# Interface edits in a minibinder against a Novosphingobium monooxygenase

The target is an antibiotic biosynthesis monooxygenase from Novosphingobium, or possibly one domain of it. The site consists mainly of a helical stretch and neighbouring strands, and carries charged, aromatic and aliphatic side chains.

Target sequence: MLLVIGHLRFPAGARAGVLAALAEITRETRAEPGCLFYDFAEDVLEPDCFRVSEGWRDAEALRGHWASAHMDRFRAAREALGMSERVVTLYETAGPTEI

Starting 94-residue minibinder: MSEEEKKSAELSAIYKEANTIKTVEELEEFLKKYGGKIQPAEDLKELLVYLILMIKEMDEKTRKEGLEVVKEYAREAAKKGRIKISEEALESIR

Backbone model:
């Protein structure tokens, strides 16, 4: 199981377009067979910061996601919206323990 | 198609070609062919992680040699200011 945890930043004036792009990539990514979860949330203190949490069954699933047509469209949308920062970390895990 | 959409379509084709890499020599040729063409810095970093994940599924010799090829490429890209990555981060890749 792979986790991708991080955040994206955008100019404040782009917020409405950012939310639309994030909703679109979220819907399409959650439909991928190897996607365990795929979540964006606004940071409660930093309105220009959008946190991401992703779970992938394995490396092949994550590679397939990055090679997808909807990721191509999302990369174009991020550029057009003026993304100023993308900080993500990949974690290799044995999987979840329910608590 | 916008210029951003055209660039995105090119990335999809680049990832498709990456899936054909079987050897360290092919990896070096791929990076030589495409590495300089990828903008912005975040897309280059994503491609490098993609290659690392792919290489880690190969035989032990190809994996060890291939990881060093990717790490050296990342060092050179960082020296040219194309990406930001620390030596500590590079050394953590196994």
């Amino acid at each position: 199981m792979l986790l991708v945890i991080g955040h994206l930043r955008f100019p404040a004036g782009a917020r409405a377009g950012v939310l639309a792009a994030l909703a679109e990539i979220t819907r399409e990514t959650r439909a991928e067979p190897g996607c365990l979860f795929y979540d964006f949330a606004e940071d409660v203190l930093e309105p220009d910061c959008f946190r991401v949490s992703e779970g992938w069954r394995d490396a092949e699933a994550l590679r397939g996601h990055w090679a997808s047509a909807h990721m191509d469209r999302f990369r174009a949308a991020r550029e057009a919206l003026g993304m100023s920062e993308r900080v993500v970390t990949l974690y290799e895990t044995a999987g979840p323990t329910e608590i | 198609m916008s210029e951003e959409e055209k660039k995105s379509a090119e990335l999809s084709a680049i990832y498709k070609e990456a899936n054909t890499i079987k050897t360290v020599e092919e990896l070096e040729e791929f990076l030589k062919k495409y590495g300089g063409k990828i903008q912005p810095a975040e897309d280059l970093k994503e491609l490098l992680v993609y290659l690392i994940l792919m290489i880690k599924e190969m035989d032990e010799k190809t994996r060890k040699e291939g990881l060093e090829v990717v790490k050296e490429y990342a060092r050179e890209a960082a020296k040219k200011g194309r990406i930001k990555i620390s030596e500590e981060a590079l050394e953590s890749i196994r």

The binder faces the site with helices 1 and 3. All structures and changes in binding described here are computed predictions, not experimental observations. Each mutant carries an edit to the binder and is compared with the parent sequence, meaning the best design up to that point.

## Contacts around target W66, D72 and R86

L53D replaces a helix 3 leucine that rests against target A59, L62, R63, W66 and L90. Predicted binding is greatly reduced, and the mutant cannot be placed reliably on the target. The likely cause is the cost of stripping water from a carboxylate to fit it into a largely nonpolar patch.

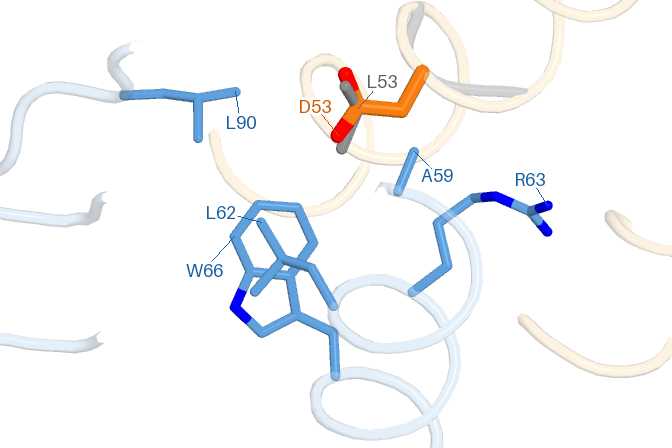
L53D overlaid on the parent pose near target A59, L62, R63, W66 and L90, with the old side chain gray, the new one orange and target residues blue. Here and below, any dashes link polar atoms that lie close in one sampled model; the description keeps to bonds found in a majority of the models.

On helix 1, S12N alters a serine that hydrogen-bonds to target D72. Predicted affinity decreases sharply, and no dependable complex emerges. In this pose, the longer amide may be unable to reproduce the bonding geometry of the serine hydroxyl.

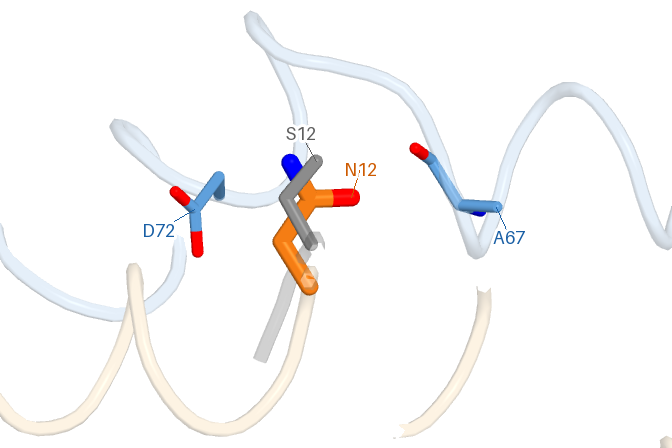
S12N beside target A67 and D72.

E46D shortens a helix 3 glutamate that lies against target W66 and forms a salt bridge with R75. Predicted binding is essentially unchanged, and the parent sequence stays as it is. The aspartate still touches W66 and pairs with target R86 instead, so one salt bridge appears to substitute for the other.

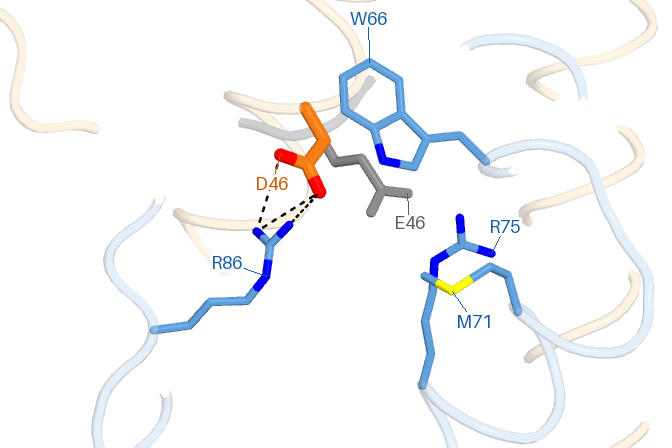
E46D with target W66, M71, R75 and R86.

E42K reverses the charge of a helix 3 residue in contact with target R86. This mutant is expected to be a much weaker binder. Its bound arrangement is uncertain, plausibly because the nearby target arginines repel the lysine.

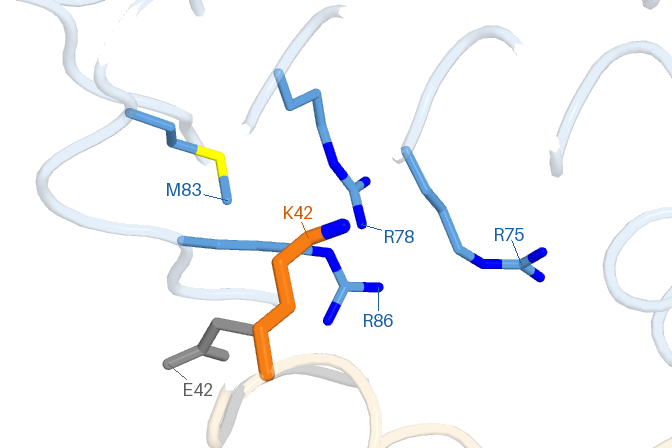
E42K overlaid on the parent pose, with target R75, R78, M83 and R86.

L53W puts a bulky aromatic ring where leucine meets target A59, L62, R63, W66 and L90. The edit is predicted to diminish binding. Tryptophan reaches the same residues, but contacts elsewhere rearrange. Binder Y15, P40 and E42 pick up target R75, E79 and M83, respectively, while binder E4, S8 and E46 lose target E79, the A76 backbone and W66. The larger ring probably fits only by disturbing the surrounding interface.

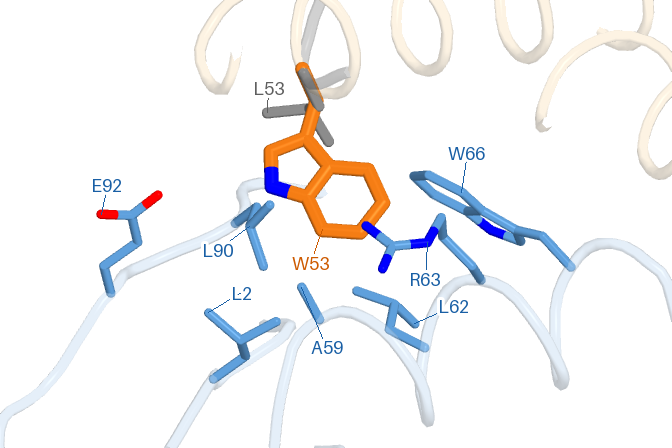
L53W near target A59, L62, R63, W66 and L90, with the parent binder overlaid on the new pose.

Y50F removes the hydroxyl from a helix 3 tyrosine that leans on target R63 and W66. Predicted affinity stays about level, and the edit is not retained. Phenylalanine keeps these contacts, and binder N19 gains a hydrogen bond to target R63. The hydroxyl seems dispensable in this pose.

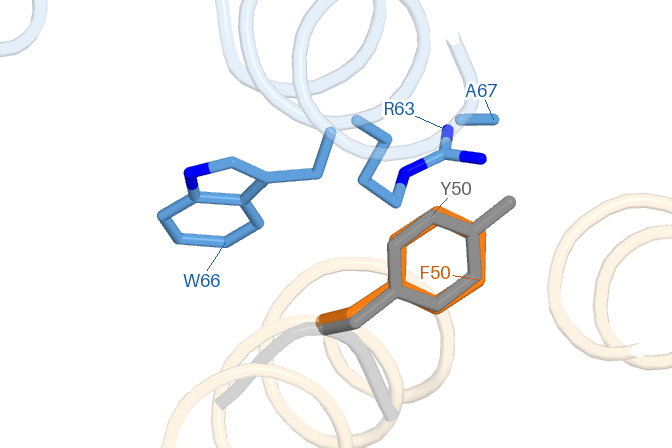
Y50F against target R63, W66 and A67.

D43K exchanges a helix 3 aspartate, salt-bridged to target R78, for lysine. Predicted binding is improved, and this mutant becomes the parent sequence. The lysine pairs with target D72 and lies against target R75 despite their like charges. The pose also shifts: binder E4 moves from target A76 and E79 to R73, while binder S8 trades its hydrogen bond to the target backbone at D72 for one at A67 and touches S68. The gain may come from the new salt bridge, the repositioning or both.

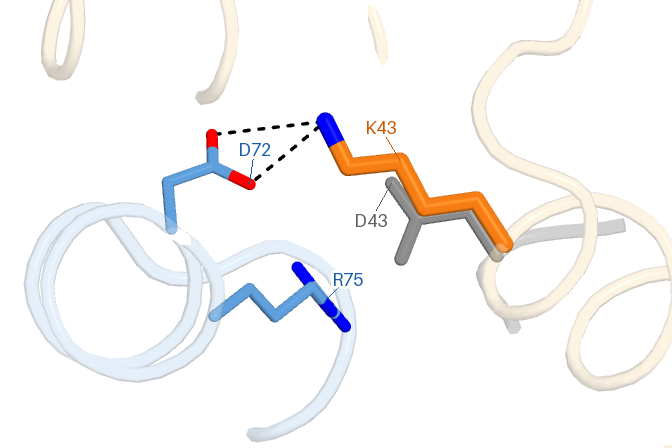
D43K with target D72 and R75, the parent binder overlaid on the new pose.

## Target R63 and the arginine cluster

N19D places a charge on a helix 1 asparagine that now hydrogen-bonds to target E60. Predicted affinity increases, and the edit is carried forward with D43K. The aspartate forms a salt bridge with target R63, an attraction that apparently outweighs having the acidic E60 nearby.

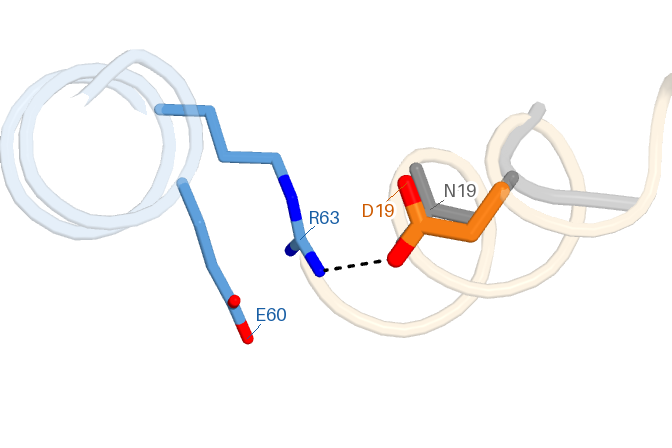
N19D near target E60 and R63.

E42Q neutralizes a glutamate that, in the shifted pose, makes salt bridges with target R75, R78 and R86. The mutant is expected to be a weaker binder. Glutamine hydrogen-bonds to R78 and still touches R86, but the salt bridges are gone. Since the side chain hardly changes in size, the loss points to the value of negative charge here.

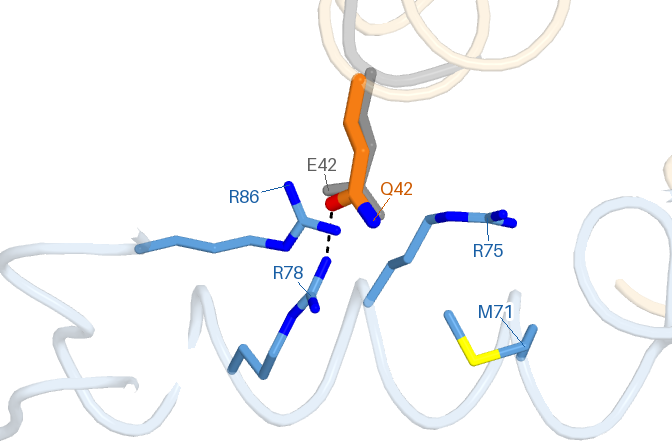
E42Q among target M71, R75, R78 and R86.

E46A truncates the glutamate that contacts target W66 and pairs with R75. Predicted affinity decreases steeply, and no well-defined complex is found. Alanine offers neither the charge nor the reach of glutamate. Together with the earlier tolerance of aspartate, this suggests that the position needs an acid able to meet an arginine while staying against W66.

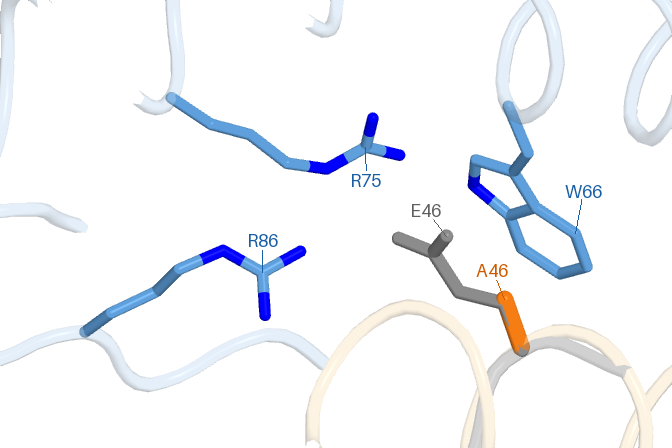
E46A overlaid on the parent pose, with target W66, R75 and R86.

Y50A removes the ring of a tyrosine that now rests on target A59 and R63 and hydrogen-bonds to the latter. Predicted binding is reduced. Alanine keeps contact with R63 but loses A59 and the hydrogen bond. Because phenylalanine is tolerated, albeit in the earlier pose, the missing aromatic surface is the likelier cause.

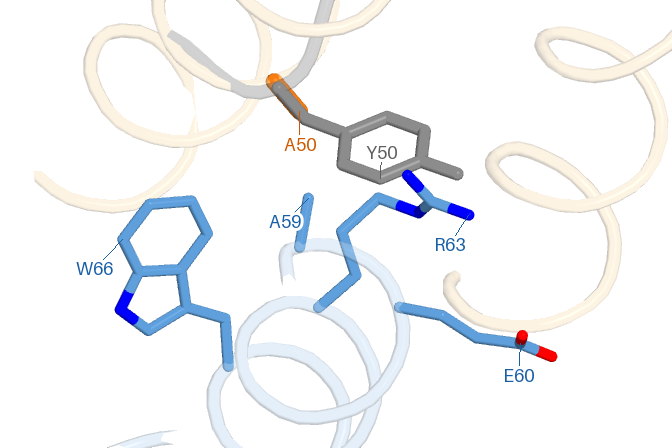
Y50A near target A59, E60, R63 and W66.

## Helix 1 and position 42 of helix 3

Near the binder's N terminus, E4L replaces a glutamate that lies against target R73. The edit is predicted to boost binding and joins N19D+D43K in the parent sequence. Leucine touches the same arginine, so the contacts alone do not explain the gain. It may sit better on the aliphatic part of that side chain.

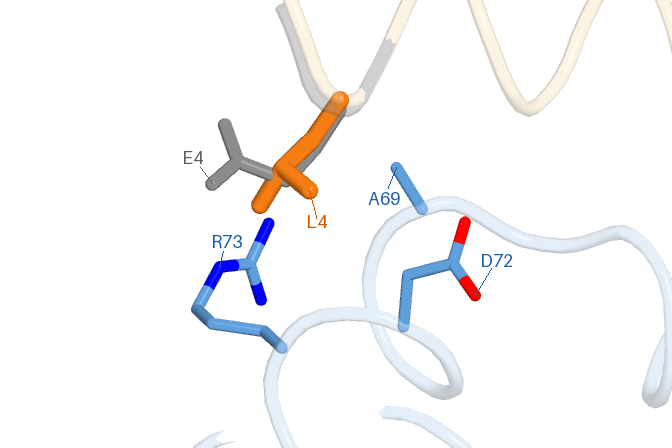
E4L beside target A69, D72 and R73.

K16E reverses the charge of a helix 1 lysine that only grazes target R63. Predicted binding is about the same, and lysine is kept. The glutamate is just as marginal a neighbour of R63, which suggests that a complementary charge adds little unless it comes close enough to pair.

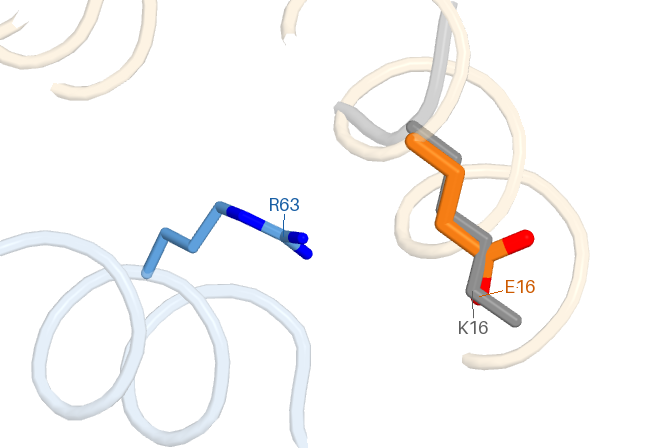
K16E and target R63.

E42D shortens the glutamate that bridges to target R75, R78 and R86. Predicted affinity decreases. Aspartate still pairs with R75 and R78 but loses both the salt bridge and the packing with R86. Reach therefore seems to matter here as well as charge.

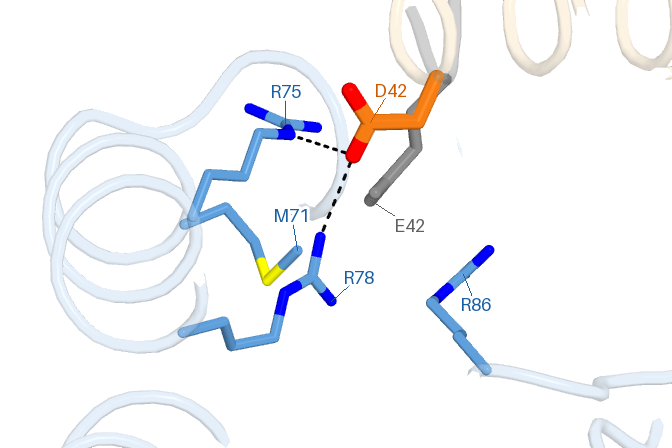
E42D with target M71, R75, R78 and R86.

S12H introduces a ring in place of a serine that, since the pose shifted, makes only glancing contact with target R63 and A67. Predicted affinity holds roughly steady, and the edit is not carried forward. Histidine settles against target G64 and A67 without evident benefit. The contrast with S12N may reflect the different parent sequence, in which serine no longer has a bond to target D72 to lose.

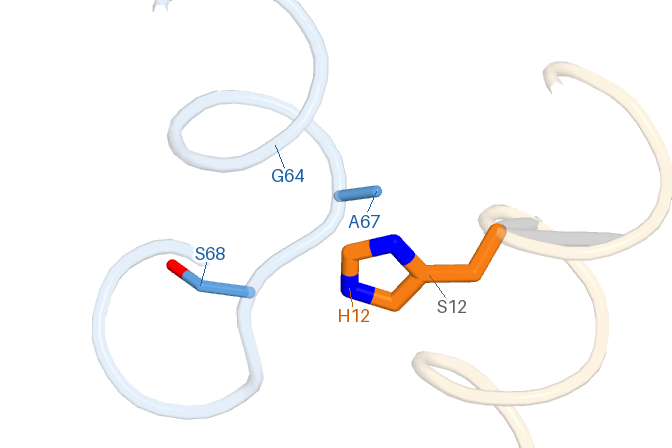
S12H next to target G64, A67 and S68.

E42R substitutes arginine for the glutamate paired with target R75, R78 and R86. The edit is predicted to diminish binding severely, leaving no trustworthy bound structure. As with lysine at this position, a positive charge facing the arginine cluster probably turns attraction into repulsion.

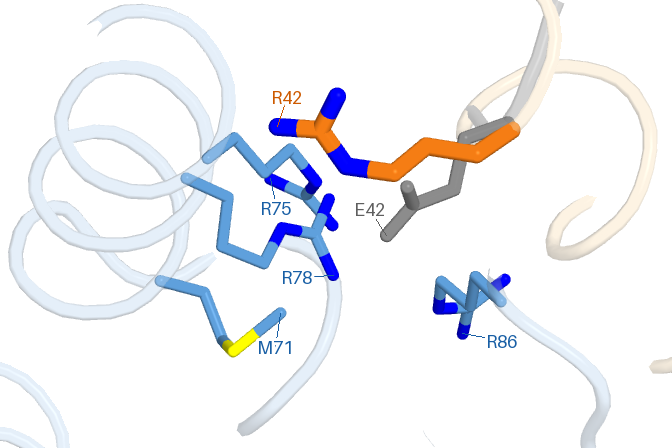
E42R overlaid on the parent pose, with target M71, R75, R78 and R86.

## The interface as a whole

The best design is E4L+N19D+D43K. It is expected to be a much stronger binder than the starting design, and its interface is modelled with confidence.

Final sequence: MSELEKKSAELSAIYKEADTIKTVEELEEFLKKYGGKIQPAEKLKELLVYLILMIKEMDEKTRKEGLEVVKEYAREAAKKGRIKISEEALESIR

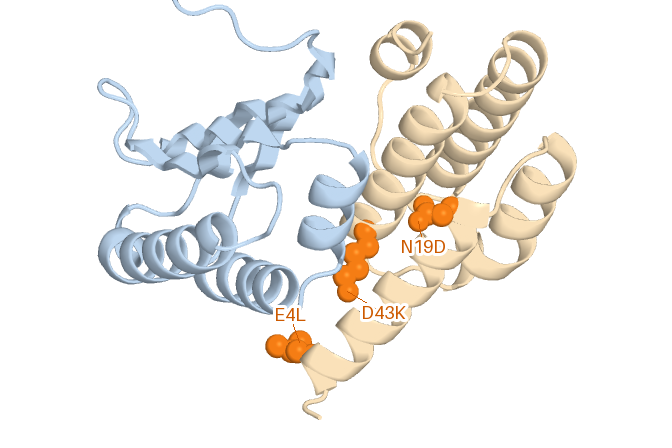
The final complex, with the target pale blue, the binder pale orange and side chains that differ from the start as orange spheres.

The predictions favor a binder whose helix 3 combines nonpolar packing with well-placed acids. Binder position 53 prefers leucine to either aspartate or tryptophan, and in the final pose it meets target L2, A59, L90 and E92. Position 50 benefits from an aromatic ring against target R63. Position 42 does best as glutamate, which has the charge and length to engage target R75, R78 and R86, and position 46 calls for an acid beside target W66. Binder V49 on target W66 and binder K56 paired with target E92 also belong to this face, although neither is varied.

Charge is best matched locally: lysine at binder position 43 is favored opposite target D72, right next to the acid at 42, while aspartate at position 19 suits target R63. Elsewhere on helix 1, leucine is preferred to glutamate at position 4, the unedited S8, L11 and Y15 gather around target A67, and the edits tried at positions 12 and 16 bring no predicted gain. The predictions argue most strongly against a positive charge at 42, an acid at 53, truncation to alanine at 46 and, in the starting pose, asparagine at 12.